# Nanobody replacements against ribosome-binding factor A

The target is ribosome-binding factor A from Myxococcales.

Target sequence: MAGEVKRASRVAEGIREELSLLLTTRVRDPRLSGVLVSRVALTDDLRSARVYFRLLEGGDGDRIEAAKTGLSKAAGLLRKELGAKLKLRVVPELRFTYDEGQEARDRIDALLEEVRRERKPGE

Starting nanobody (the binder), numbered sequentially along the chain: QVQLQESGGGLVQAGGSLRLSCAASGSISSALYMGWYRQAPGKQREFVAISNGVNASYAGSVKGRFTISRDNAKNTVYLQMNSLEPEDTAVYYCNVVRLDKQYWGQGTQVTVSA

Backbone model:
């Protein structure tokens, strides 16, 4: 029970970290410039990973769609590298979703950094 | 873990140049991205430039005039700003993105007078 949840969390974090590195070091598609993986959610069977991403430059719908297209085109390479690096028996399918909540939060944090967010524990 | 401090801002006449520096207190060798943003009075923060160390991307309004670069030995990122215009007047913020989170500087004021 707890072991299976713990493994899924470890694999999801490993995927987040490795995708982040691959997208900055191995992928040349200009549509993926500034893509940042914010989190990964795995299905219980570990066969599908929802990869939440955002754009550091910000973006409208056209820019987001271009990024999703580039990510889909790179998915084969990304899955191949994930399998090799993380030594997975079955490499999950990658589904890419734009993280609209994180973009808004990052914007507010930047504008209010010196005010220190009300929920911050003591920076 | 990383503290960022911008410098190099100031007052400059239109057409002039400035070079902003952003010194990091910790290693930046593993940063995914390094970048610059700016915020003019009464406006929202806007993207200026970002680099992954190999390639750079720029906002359309500054492309051709601004250049981002970095010196890993000094843990410093730069923004060379040429052909400055009054519309470039803003507080400029340095940004470093690592696997765990983003880090921001306190900002440096750039004022371009006619």
């Amino acid at each position: 029970m707890a072991g299976e949840v713990k493994r899924a969390s470890r694999v999801a974090e490993g995927i987040r970290e490795e995708l982040s590195l691959l997208l900055t070091t191995r992928v040349r598609d200009p549509r993926l410039s500034g893509v940042l993986v914010s989190r990964v959610a795995l299905t219980d069977d570990l066969r599908s990973a929802r990869v939440y991403f955002r754009l550091l430059e910000g973006g409208d719908g056209d820019r987001i769609e271009a990024a999703k297209t580039g990510l889909s085109k790179a998915a084969g390479l990304l899955r191949k590298e994930l399998g090799a690096k993380l030594k997975l028996r079955v490499v999950p399918e990658l589904r890419f979703t734009y993280d609209e909540g994180q973009e808004a939060r990052d914007r507010i944090d930047a504008l209010l950094e010196e005010v220190r967010r009300e929920r911050k524990p003591g920076e | 873990q990383v503290q960022l401090q911008e410098s190099g801002g100031g007052l400059v006449q239109a057409g002039g140049s400035l070079r902003l520096s952003c010194a990091a207190s910790g290693s930046i060798s593993s940063a995914l991205y390094m970048g610059w943003y700016r915020q003019a009075p009464g406006k929202q923060r806007e993207f200026v430039a970002i680099s992954n160390g190999v390639n750079a991307s720029y906002a359309g309004s500054v492309k051709g005039r601004f250049t981002i670069s970095r010196d890993n030995a000094k843990n410093t990122v730069y923004l060379q700003m040429n052909s400055l215009e009054p519309e470039d007047t803003a507080v400029y913020y340095c940004n470093v993105v690592r696997l765990d989170k983003q880090y921001w500087g306190q900002g440096t004021q750039v004022t371009v007078s006619a």

All structures and binding changes here are computed predictions, not experimental observations.

## Ser57 to Ala, Leu99 to Phe

With these replacements, is the predicted complex more or less stable?

Result: Less stable, so the starting design stays. Binder Ser57, in CDR2, only grazes the target. Leu99, in CDR3, rests against target Glu17 and hydrogen-bonds through its backbone to Arg16. The mutant has no reliable pose, so neither replacement can be singled out.

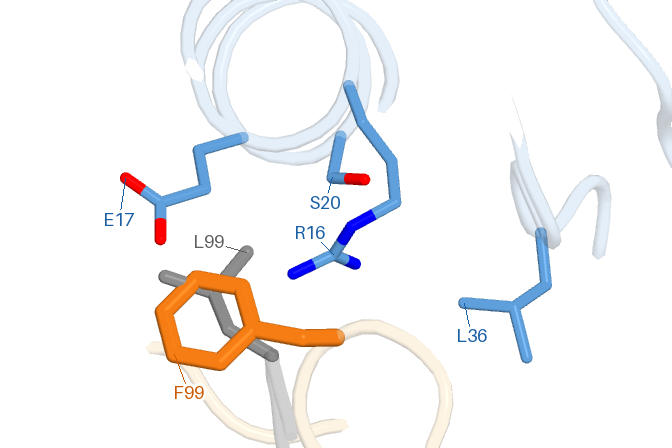
Leu99 to Phe, overlaid on the earlier pose near target Arg16 and Glu17, with the old side chain gray, the new one orange and target residues blue. Each close-up shows one of several predicted models, with close polar atoms joined by dashes; the text follows the consensus of the predictions, so the two can differ.

## Ser57 to Met, Val97 to Ile

Does predicted binding go down after these replacements?

Result: Yes, sharply, and both are dropped. Binder Val97, in CDR3, sits against target Leu36 and Leu56. Both new side chains are larger and may crowd the interface, but the mutant's placement is too uncertain to tell.

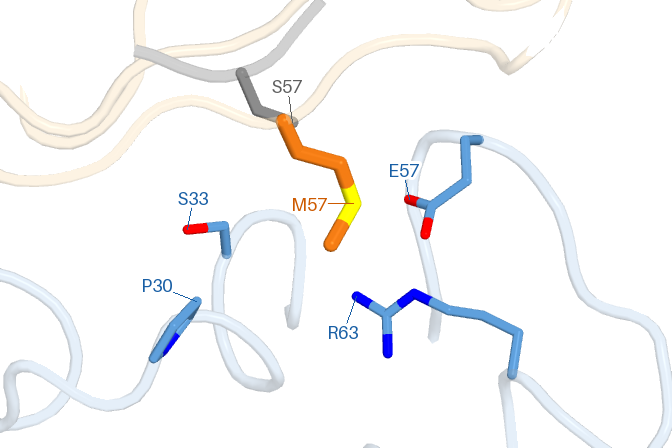
Ser57 to Met, near target Ser33 and Glu57.

## Val97 to Ser, Leu99 to Phe

Does this pair bring stronger predicted binding than the best design so far?

Result: No, it weakens greatly, and the mutant is set aside. No dependable pose emerges. A small, polar serine at binder position 97 probably covers the two target leucines poorly, though Phe99 may share the blame.

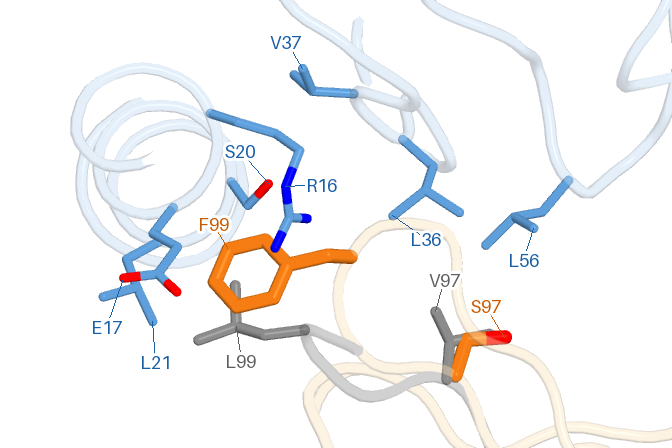
Val97 to Ser and Leu99 to Phe, overlaid on the earlier pose near target Glu17, Leu36 and Leu56.

## Ile50 to Val, Leu99 to Met

Keep or toss, judging by predicted binding?

Result: Toss; it is much worse. Binder Ile50, in CDR2, leans on target Leu56, and valine is one carbon smaller. Methionine stays hydrophobic but lacks leucine's branch. Either could loosen the fit, though the new contacts are unresolved.

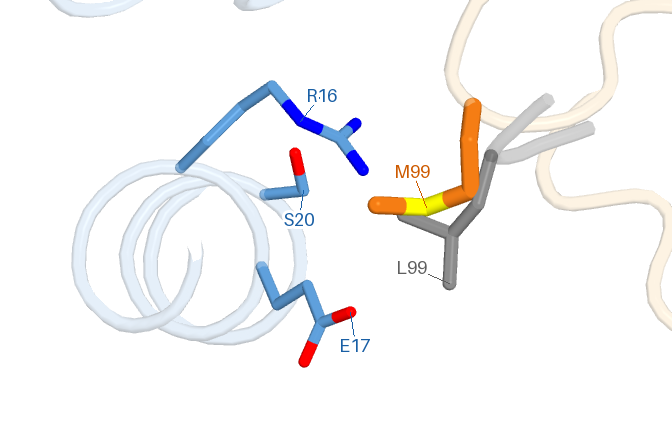
Leu99 to Met, near target Arg16, Glu17 and Ser20.

## Asn52 to Leu, Leu99 to Glu

What is the predicted binding outcome of this pair?

Result: A large reduction, so neither stays. Binder Asn52, in CDR2, hydrogen-bonds to the backbone of target Thr24, which a leucine side chain cannot do. Glu99 might also be repelled by target Glu17. Without a trustworthy pose, both remain inferences.

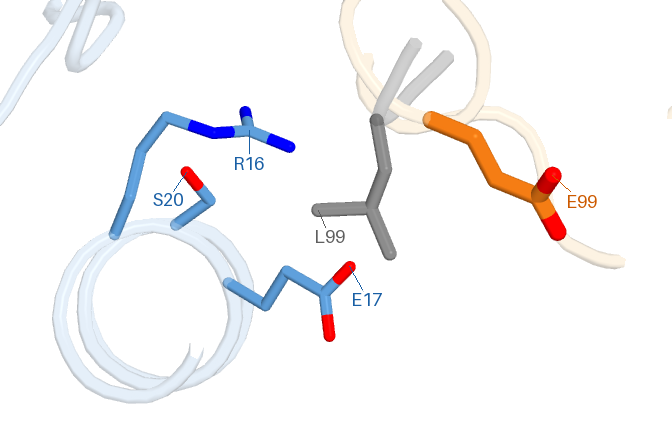
Leu99 to Glu, overlaid on the earlier pose near target Arg16 and Glu17.

## Tyr33 to Asn, Leu99 to Gln

Is this mutant predicted to outperform the best design so far?

Result: No, it falls far short and is dropped. Binder Tyr33, in CDR1, contacts target Thr24, Gly34, Val35 and Leu56, and hydrogen-bonds to the backbones of Gly34 and Val35. Asparagine probably cannot span that surface, although the mutant cannot be placed reliably and Gln99 may also matter.

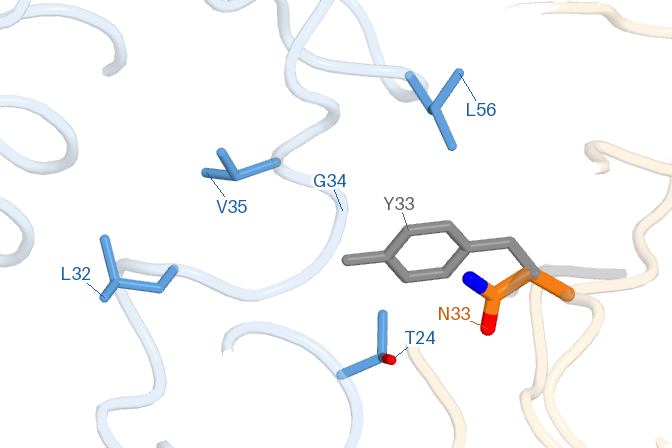
Tyr33 to Asn, overlaid on the earlier pose near target Thr24, Gly34 and Val35.

## Asn52 to Tyr, Leu99 to Tyr

With two new tyrosines, is the modelled complex more or less stable?

Result: Much less stable, so the starting design remains. The rings may not fit where binder Asn52 and Leu99 meet the target's helical residues Thr24 and Glu17. No clear pose is available to check this.

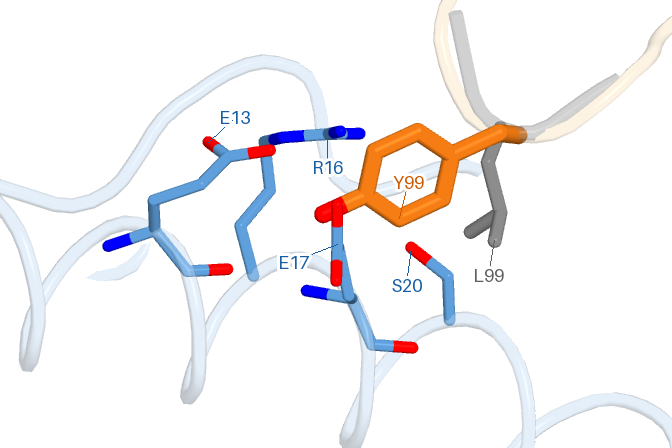
Leu99 to Tyr, overlaid on the earlier pose near target Arg16, Glu17 and Ser20.

## Asn55 to Met, Ala56 to Thr

Does predicted binding go down after these replacements?

Result: No, it goes up, making this the best design so far. Neither original CDR2 residue touches the target consistently. Binder Met55 now lies against target loop residues Arg28, Asp29 and Ser33, while Thr56 just brushes Ser33.

Methionine's long, flexible side chain plausibly reaches surface that asparagine misses, though the pair is not tested separately. Elsewhere, binder Tyr93 gains contact with target Arg117, and binder Ile50 loses its packing against target Leu56.

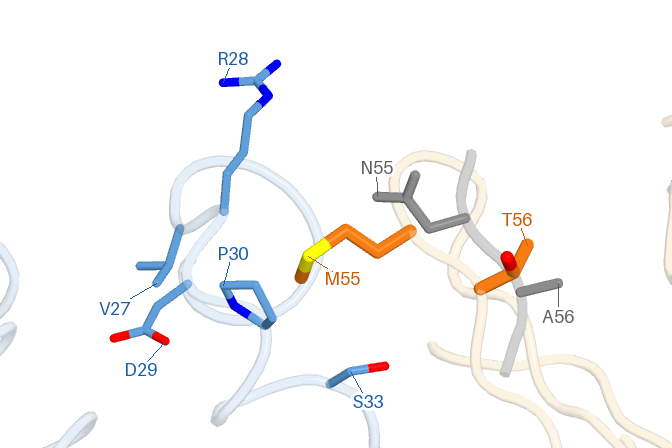
Asn55 to Met and Ala56 to Thr, near target Arg28, Asp29 and Ser33.

## Tyr33 to His, Ile50 to Leu

Does this pair bring stronger predicted binding than the best design so far?

Result: No, it is about level, and the pair is not kept. Binder His33 still contacts target Thr24, Gly34 and Leu56 and keeps the hydrogen bond to Val35's backbone. It loses the bond to Gly34 and the packing against Val35. A ring that can donate a hydrogen bond seems to do much of tyrosine's job.

Other contacts may compensate. Binder Leu50 settles against target Gly34 and Glu57, binder Asn52 bonds to target Ser33's backbone, and binder Val54 meets target Thr25.

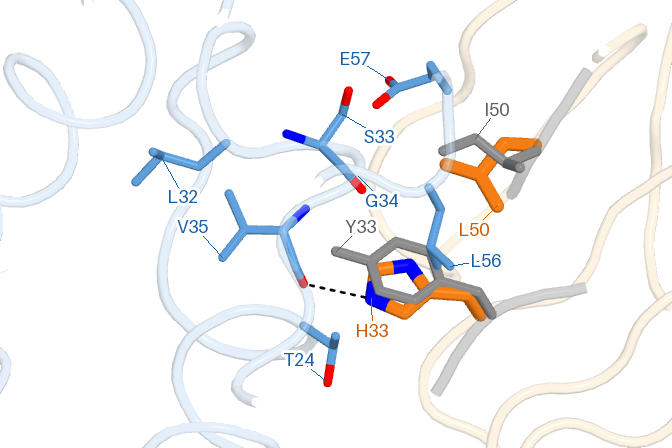
Tyr33 to His and Ile50 to Leu, near target Gly34, Val35, Leu56 and Glu57.

## Ser30 to Asn, Met34 to Val

Keep or toss, judging by predicted binding?

Result: Keep; it improves, and this becomes the best design so far. Neither CDR1 position holds a steady target contact before or after, although binder Ser57 gains a hydrogen bond to target Ser33. Direct contacts do not explain the gain, which may come from a change in loop shape.

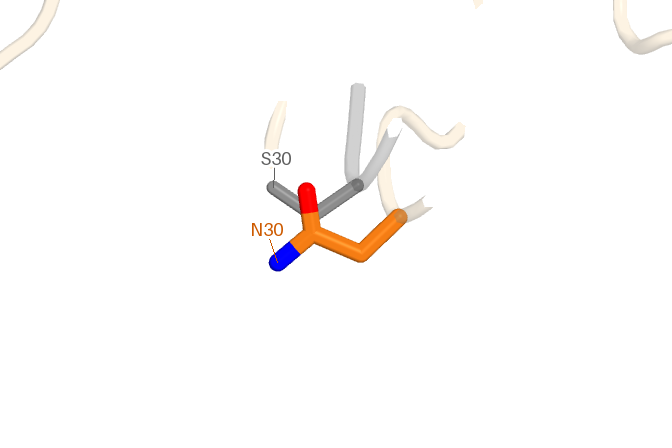
Ser30 to Asn, with no target residue close enough to draw.

## Tyr33 to Glu, Leu99 to Phe

What is the predicted binding outcome of this pair?

Result: A large reduction, with no credible pose, so both are dropped. Glutamate is normally charged and cannot donate hydrogen bonds as binder Tyr33 can, so it probably suits the backbone of target Gly34 and Val35 poorly. Phe99 again complicates the reading.

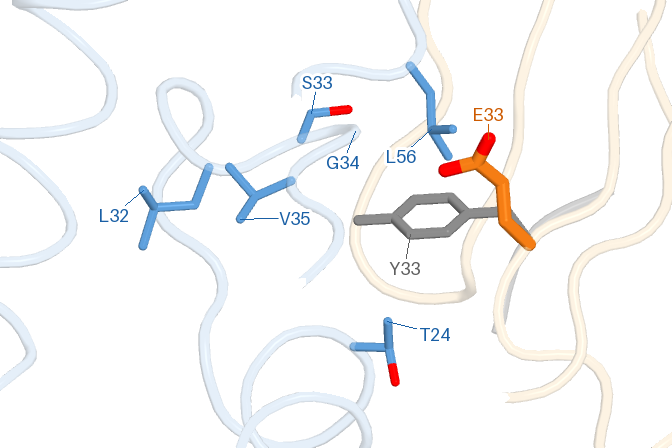
Tyr33 to Glu, overlaid on the earlier pose near target Gly34 and Val35.

## Tyr33 to Gln, Leu99 to His

Is this mutant predicted to outperform the best design so far?

Result: No, it does far worse and is discarded. Glutamine can donate hydrogen bonds but has no ring to lay against target Thr24 and Leu56. Histidine also changes the shape facing target Glu17. The uncertain pose leaves either explanation open.

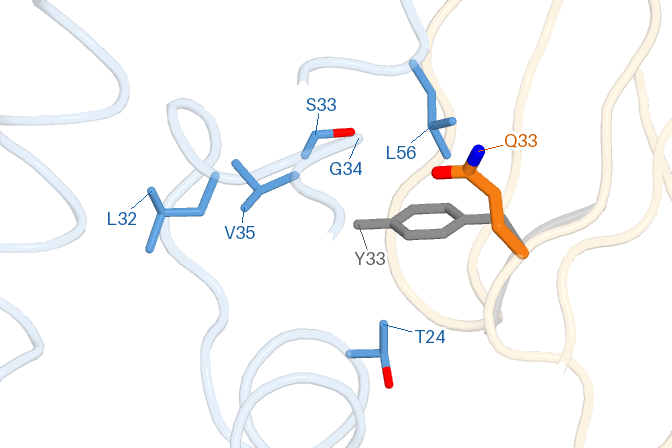
Tyr33 to Gln, overlaid on the earlier pose near target Thr24, Val35 and Leu56.

## Gly53 to Ala, Gln102 to Ile

With these replacements, is the predicted complex more or less stable?

Result: Much more stable, and this becomes the best design so far. In CDR2, binder Gly53 has no lasting target contact, whereas Ala53 touches target Thr25 and forms a backbone-to-backbone hydrogen bond with Thr24. Alanine may steady the loop in a suitable shape.

In CDR3, binder Gln102 only skims target Leu36, Arg54 and Leu56. Ile102 packs against Leu36, a natural hydrophobic partner. Binder Val54 also gains target Thr25, while binder Leu32 loses target Thr24. The two replacements' contributions cannot be separated.

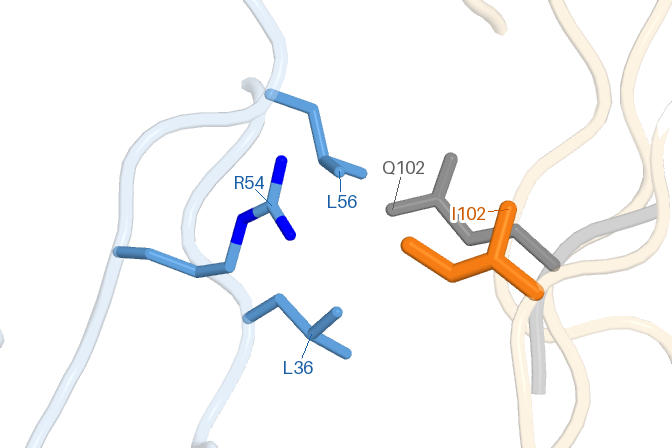
Gln102 to Ile, near target Leu36, Arg54 and Leu56.

## Asn52 to Leu, Leu99 to Ile

Does predicted binding go down after these replacements?

Result: Yes, steeply, and neither stays. Binder Asn52 now packs against target Thr24, and Leu99 still meets target Arg16 and Glu17. Both replacements roughly preserve size, so shape or polarity may matter, but the mutant gives no firm pose.

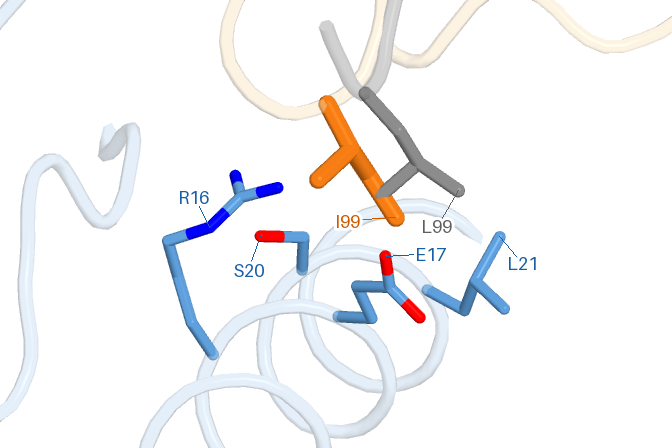
Leu99 to Ile, overlaid on the earlier pose near target Arg16 and Glu17.

## Tyr33 to Phe, Ile102 to Leu

Does this pair bring stronger predicted binding than the best design so far?

Result: No, it weakens greatly, and both are dropped. Phenylalanine keeps the ring but lacks the hydroxyl for bonding to target Gly34 and Val35. Leucine shifts the branch facing target Leu36. With the pose unresolved, the missing hydroxyl is a plausible but unproven cause.

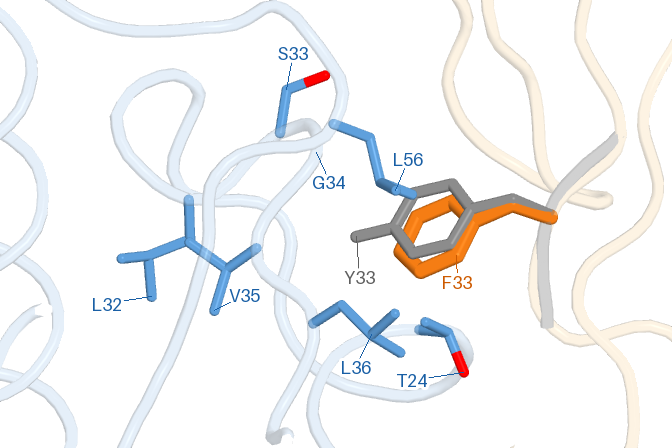
Tyr33 to Phe, overlaid on the earlier pose near target Gly34 and Val35.

## Leu32 to Asn, Leu99 to Gln

Keep or toss, judging by predicted binding?

Result: Toss; it is much worse. Binder Leu32, in CDR1, rests on target Ser20 and Leu21, along the helix that Leu99 also touches. Two polar amides probably cover this helix less well, though the mutant's contacts cannot be established.

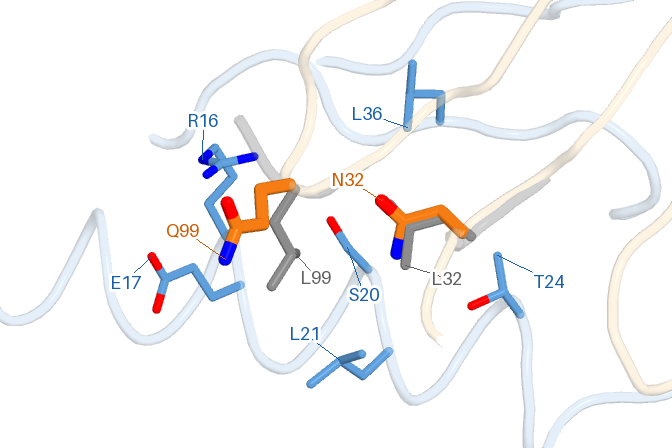
Leu32 to Asn and Leu99 to Gln, overlaid on the earlier pose near target Glu17, Ser20 and Leu21.

## Tyr33 to Ser, Leu99 to Tyr

What is the predicted binding outcome of this pair?

Result: A large reduction, so neither is kept. Serine has a hydroxyl but is probably too short to reach target Gly34 and Val35, and Tyr99 adds bulk near target Glu17. No reliable pose distinguishes these effects.

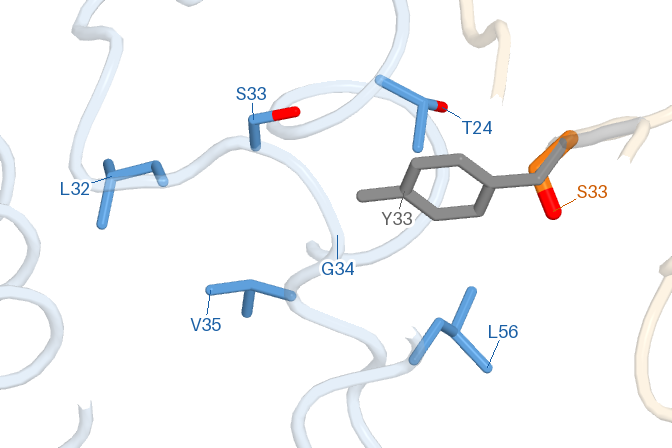
Tyr33 to Ser, overlaid on the earlier pose near target Gly34 and Val35.

## The final design

The best design overall carries Ser30 to Asn, Met34 to Val, Gly53 to Ala, Asn55 to Met, Ala56 to Thr and Gln102 to Ile. It is predicted to bind far better than the start, with a confidently modelled interface.

Final sequence: QVQLQESGGGLVQAGGSLRLSCAASGSISNALYVGWYRQAPGKQREFVAISNAVMTSYAGSVKGRFTISRDNAKNTVYLQMNSLEPEDTAVYYCNVVRLDKIYWGQGTQVTVSA

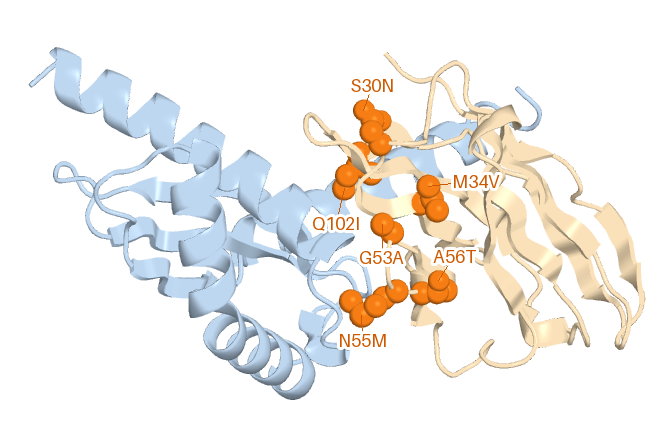
The final complex, with the target pale blue, the binder pale orange and side chains differing from the start as orange spheres.

## What this target wants from a binder

The predictions favor a hydrogen-bond-donating ring at binder position 33, facing the backbone of target Gly34 and Val35. Tyrosine serves, and histidine is tolerated alongside Leu50. They also favor hydrophobic side chains: binder Val97 and Ile102 against target Leu36, and binder Leu32 and Leu99 along the helix from target Arg16 to Leu21.

In CDR2, they favor binder Asn52, a small Ala53 and Val54 around target Thr24 and Thr25, with a long Met55 reaching the Arg28 loop. The framework adds hydrogen bonds from binder Tyr37 to target Leu56's backbone, and from binder Tyr93 and Gln106 to target Arg117.

The predictions argue against removing the ring or its donor at binder position 33, and against replacing Asn52, Val97 or Leu99. Every mutant altering Leu99 fares worse, but all replacements come in pairs, so no single one is proven responsible.